Substitutions in a minibinder against an Alteribacter YpoC-like protein

The target is a YpoC-like domain-containing protein from Alteribacter.

Target sequence: MTSENTPPKMKRTPFYEGSSSKEAALFHEDITRDLQPWTAPKDSVTKILKEWKETGEPLIREAFKKRDKEKARPLMVNYTARYIQAMIWAKGEPVTDLIHIERDIGNLQYAPVNIEERLSFVINTPAHHHAFITLSQLFDESKKKWAVYFLKSGK

Starting minibinder sequence: MLRLGRLGGLSPEERERYAREAERLGREDIRHYDEEQGLDPSGREIAREVLRRLRRKVLSAGDDLTGRAFADLLDEALDEYAAEVKRRR

Every structure here is computed, and every verdict on binding is a prediction from the modeled interface, not a measurement.

1. The starting design serves as the template, meaning the best design so far. The substitution A71Q replaces Ala71 in the binder's third helix, which grazes the target's Phe121, Thr125 and His128. The mutant ranks far worse and cannot be placed reliably on the target. Glutamine is much longer and more polar than alanine, so it may fit poorly where the helix approaches the target.

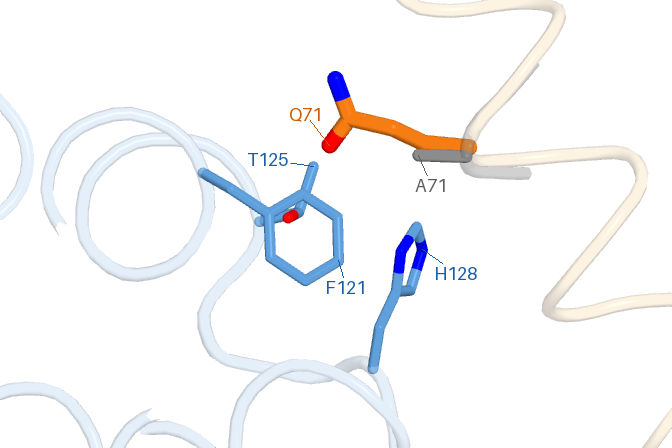
A71Q is overlaid on the template's pose, with the old side chain gray, the new one orange and target residues Phe121, Thr125 and His128 blue. Here and below, any dashes link polar atoms that lie close in one sampled model; a bond that most other predictions lack is treated as absent in the text.

2. L25E changes Leu25, in the binder's first helix, which rests against the target's His130. The calculation strongly disfavors it. No dependable arrangement of the complex emerges, but a plausible cause is that a carboxylate, which prefers water, covers the histidine ring less well than a nonpolar side chain does.

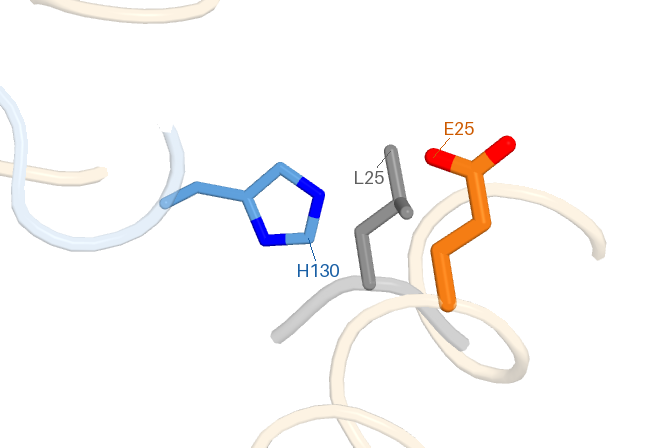
L25E is laid onto the template's pose beside the target's His130.

3. In the binder's third helix, Asp79 forms salt bridges with the target's Arg67 and Lys69, and D79N turns it into a neutral amide. The result is a large predicted loss, with the binder's position left uncertain. Because asparagine is nearly the same size as aspartate, the comparison points to the negative charge as the feature that matters.

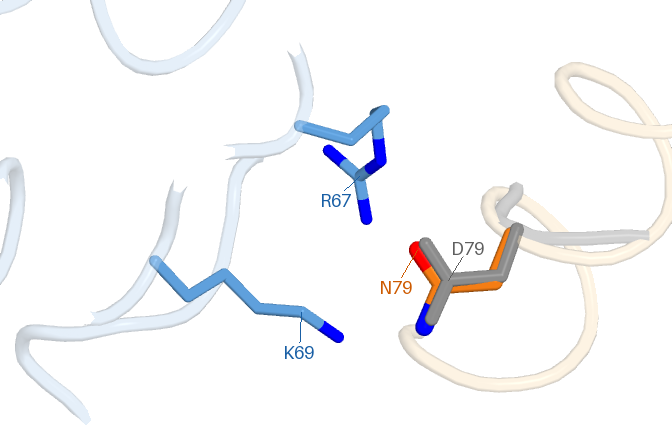
D79N appears on the template's pose with the target's Arg67 and Lys69.

4. A71N and D79Y together replace the alanine near the target's Phe121, Thr125 and His128 and the aspartate paired with its Arg67 and Lys69. This mutant ranks far below the template and yields no trustworthy complex. Crowding at position 71 or the missing charge at 79 could be responsible, and their effects cannot be separated.

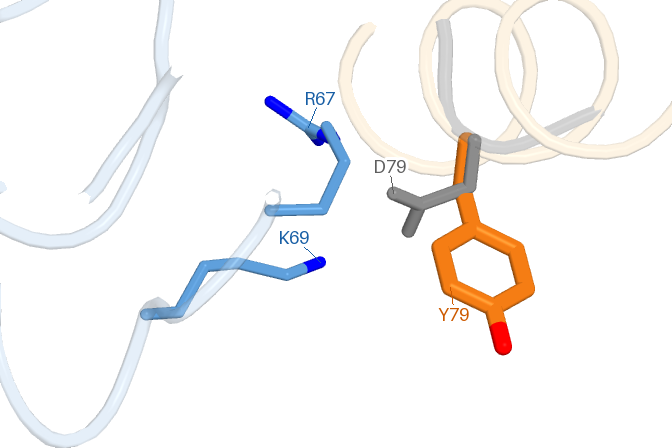
D79Y is superimposed on the template's pose near the target's Arg67 and Lys69.

5. D75Q alters the binder's Asp75, one helical turn from Asp79. It also forms salt bridges with the target's Arg67 and Lys69, while lying against His128 and hydrogen-bonding to the backbone of His129. The substitution is predicted to diminish binding sharply. The new contacts are uncertain, but glutamine is both neutral and longer, which probably upsets the charge pairing and the spacing to the target backbone.

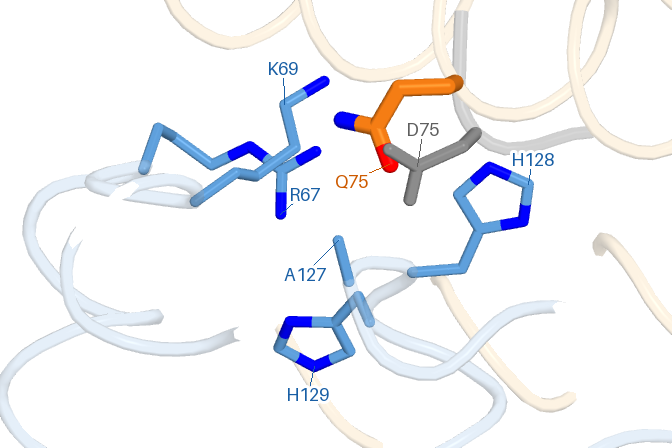
D75Q is set on the template's pose among the target's Arg67, Lys69, His128 and His129.

6. E28D and Y33E both fall in the binder's first helix, where Glu28 hydrogen-bonds to the target's Gln137 and Tyr33 leans on the target's Arg67. The pair is heavily disfavored, and the model settles on no clear placement. Aspartate may be too short to reach Gln137, while glutamate at 33, though opposite in charge to arginine, lacks a broad ring to lay against it.

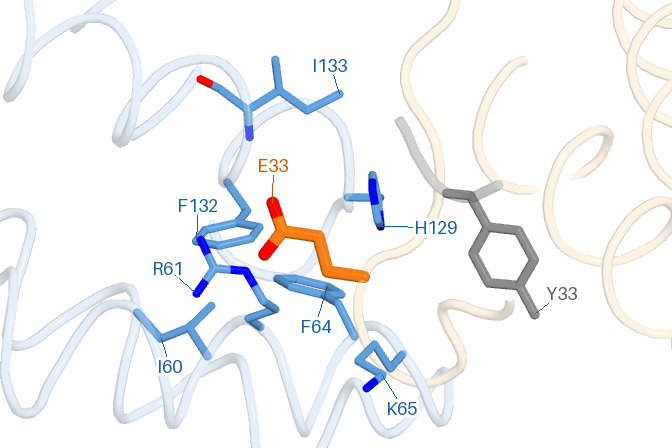
Y33E is shown on the template's pose with target residues including Arg61, Phe64, Lys65 and His129.

7. E28K reverses the charge of the binder residue that meets the target's Gln137, and L78V shortens a third-helix leucine nestled against the target's Arg67 and His129. A large predicted loss follows, without a reliable structure to explain it. Valine has less reach than leucine and suits helices less well, but the lysine could just as easily be the cause.

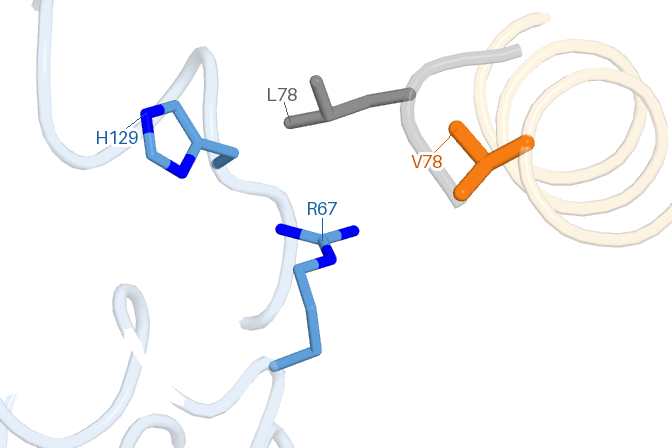
L78V is overlaid on the template's pose next to the target's Arg67 and His129.

8. Y33W enlarges the binder's aromatic residue on the target's Arg67, and D63P changes a binder loop residue with no persistent target contact. The mutant ranks better and becomes the template, carrying both substitutions forward. Trp33 still lies against Arg67, now also meets the target's His129, and hydrogen-bonds to the target backbone at Phe64 and Lys65. The indole's wider face and NH group plausibly account for the gain. Pro63 makes no lasting contact either, but it could stiffen its loop, so tryptophan cannot take sole credit.

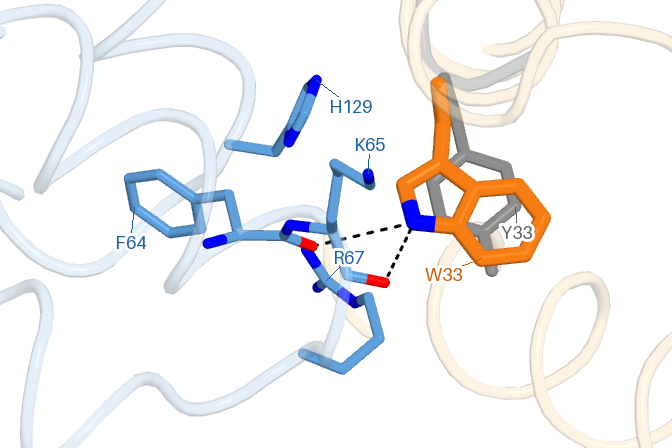
Y33W is shown with the target's Phe64, Lys65, Arg67 and His129.

9. L4T and H32T introduce threonine at separate binder sites. In the current template, the loop residue Leu4 touches the target's Asn124, while His32 in the first helix hydrogen-bonds to the target's His129 and sits against Phe132 and Ile133. The calculation strongly disfavors the mutant and leaves its contacts unresolved. Threonine is probably too short to reproduce histidine's mix of polar and ring contacts, although the change at position 4 may also contribute.

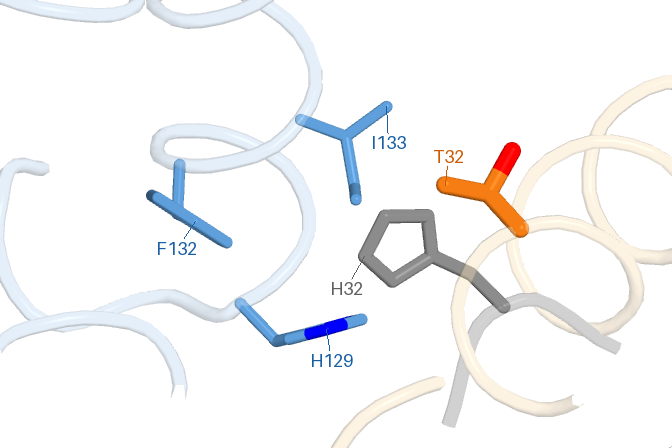
H32T is drawn beside the target's His129, Phe132 and Ile133.

10. L4A trims only the binder's Leu4, the neighbor of the target's Asn124. It ranks far worse, with no convincing placement on the target. The leucine's bulk seems to matter, perhaps for holding the N-terminal loop in position, though its modest target contact does not explain so large an effect. The previous mutant's loss therefore cannot be assigned to H32T alone.

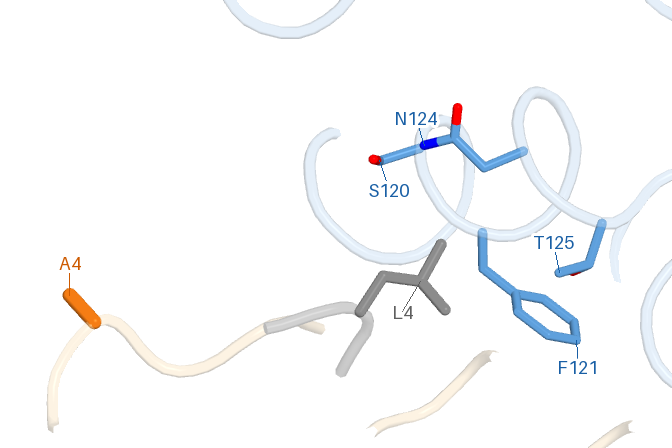
L4A is laid onto the template's pose near the target's Ser120, Phe121, Asn124 and Thr125.

11. D75S puts a small, neutral side chain in place of the binder aspartate that engages the target's Arg67, Lys69, His128 and His129. Predicted binding falls steeply. Ser75 hydrogen-bonds to Lys69 and still touches His128, but the salt bridges and the bond to the His129 backbone disappear. Elsewhere, the binder's Gln37 and Arg68 lose contacts with the target's Lys65 and Thr125, respectively, while its Glu28 comes to rest on the target's His130. A hydroxyl apparently cannot replace the carboxylate in this network.

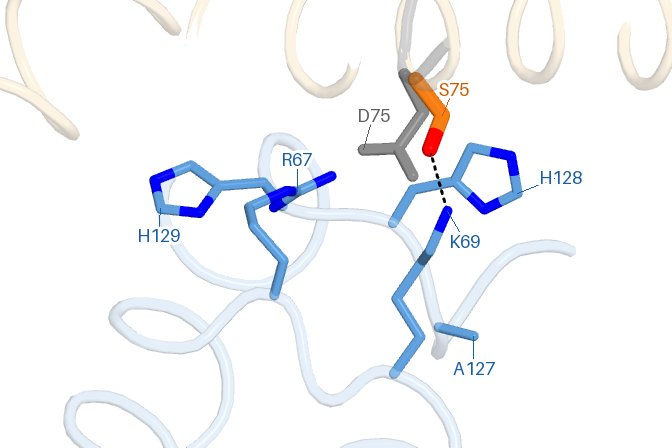
D75S is shown among the target's Arg67, Lys69, His128 and His129.

12. Q37P replaces a binder loop glutamine that hydrogen-bonds to the target backbone at Lys65. It comes with A71E, at an alanine whose own backbone bonds to the target's His128 in this template. The combination is strongly disfavored, and its bound arrangement is unclear. Proline may distort the loop, and glutamate may suit position 71 as poorly as glutamine seems to.

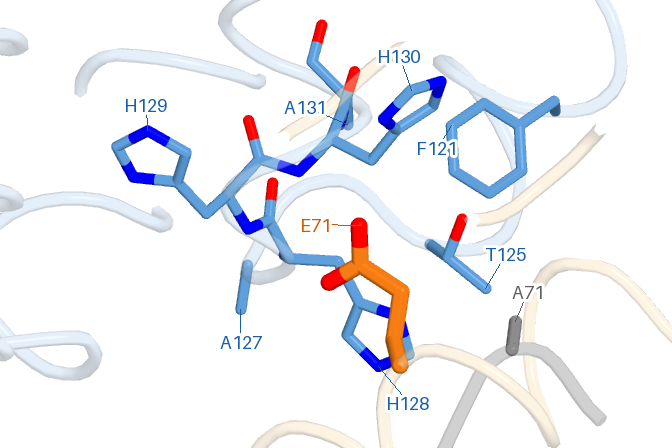
A71E is placed on the template's pose with target residues including Phe121, Thr125, His128 and His130.

13. L25M swaps the binder's Leu25, which in this template only brushes the target's His130, for methionine. The substitution is predicted to boost binding and joins Y33W and D63P in the new template. Met25 makes fuller contact with His130, probably because its longer, flexible side chain reaches the ring while staying nonpolar, unlike glutamate. The binder's Glu28 now touches the target's Ile133 and recovers its hydrogen bond to Gln137, and the backbone of Trp33 bonds to the target's Lys65. Meanwhile, the binder's Glu36 stops packing against the target's Arg61, and its Gln37 loses the bond to Lys65.

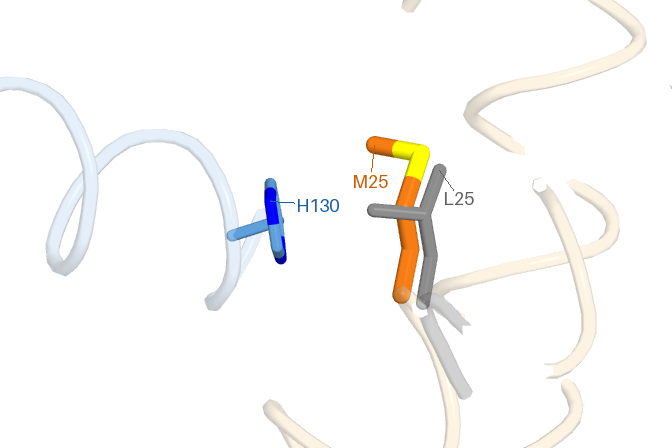
L25M is shown next to the target's His130.

14. A71G and A82L change alanines in the binder's third helix: Ala71 skims the target's Phe121, Thr125 and His128, and Ala82 abuts its Arg67. The mutant ranks far behind the template, with no dependable model of the complex. Glycine may destabilize the helix, and leucine may crowd an arginine that several other binder residues also contact. Neither effect is isolated here.

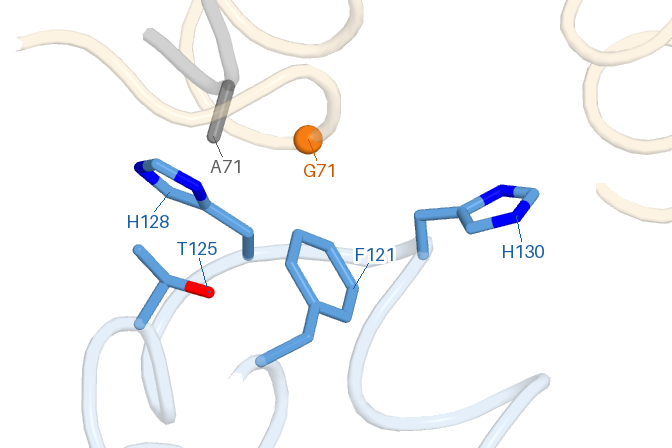
A71G is overlaid on the template's pose by the target's Phe121, Thr125, His128 and His130.

15. G5E changes a binder loop glycine with no consistent target contact, while D75E lengthens the aspartate that links the target's Arg67 and Lys69 to His128 and the His129 backbone. Together they bring a large predicted loss, and the new contacts cannot be assigned. Glutamate keeps the charge at 75, which suggests that length matters too, but losing a flexible glycine beside the binder's Leu4 is another possible cause.

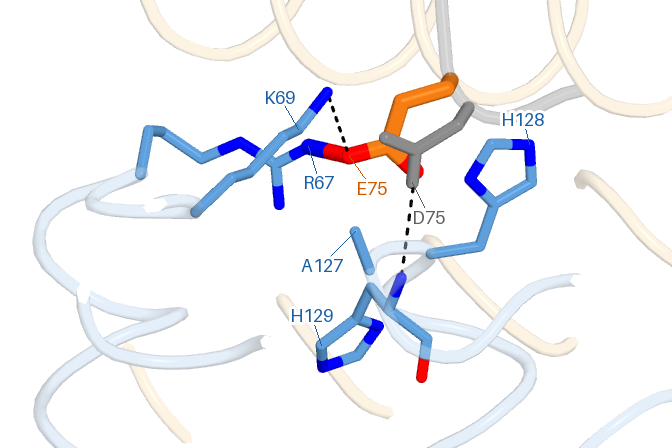
D75E is drawn with the target's Arg67, Lys69, His128 and His129.

16. L2V alters a binder loop leucine in glancing contact with the target's Glu117, and A82D replaces the alanine against the target's Arg67. The calculation disfavors this mutant by a wide margin and finds no secure placement for it. An acid beside arginine looks complementary, but position 82 may have room for neither aspartate nor leucine. The valine's share of the loss is unknown.

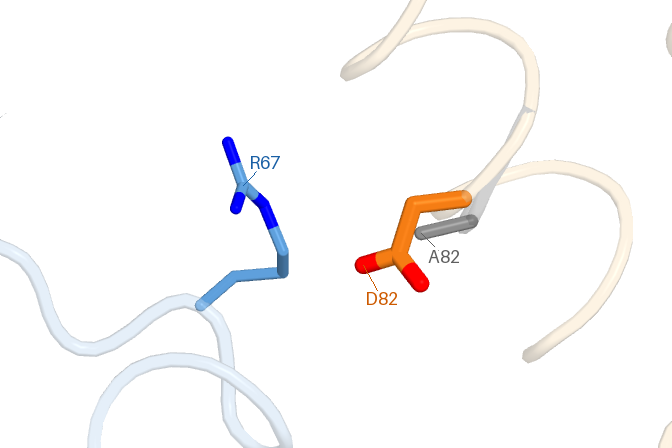
A82D is superimposed on the template's pose beside the target's Arg67.

The best design overall is mutant 13, which carries L25M, Y33W and D63P. It ranks better than the starting design, and its interface is modeled with confidence.

Final sequence: MLRLGRLGGLSPEERERYAREAERMGREDIRHWDEEQGLDPSGREIAREVLRRLRRKVLSAGPDLTGRAFADLLDEALDEYAAEVKRRR

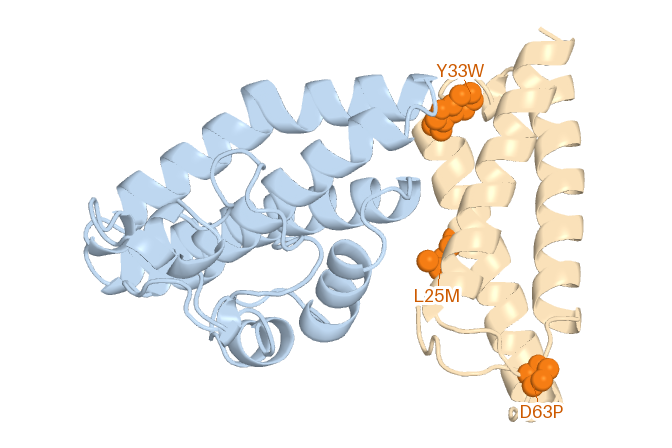
The whole final complex shows the target in pale blue and the binder in pale orange, with the L25M, Y33W and D63P side chains as orange spheres.

The predictions favor a binder whose third helix presents short acidic side chains to the target's Arg67 and Lys69. Asp75 and Asp79 have the clearest support, since neutral replacements at either position are strongly disfavored on their own, and Asp75 also reaches the target backbone at His129. In the model, the binder's Leu78 and Ala82 flank Arg67, its Asp72 hydrogen-bonds to the target's His128, and its Leu74 lies against the target's His130.

On the binder's first helix, the predictions favor a flexible, nonpolar methionine at 25 against the target's His130. They also favor a tryptophan at 33 that contacts the target's Arg67 and His129 and bonds to nearby backbone, although it enters only alongside Pro63. The binder's Glu28, Asp29 and His32 supply hydrogen bonds to the target's Gln137, His130 and His129, respectively.

The calculations argue against neutralizing Asp75 or Asp79, putting an acid at 25, trimming Leu4 or enlarging Ala71. With less certainty, because the evidence comes from paired substitutions, they also discourage lengthening Asp75, shortening Leu78, enlarging Ala82, placing glycine at 71, removing the ring at 33 and replacing Glu28 or His32.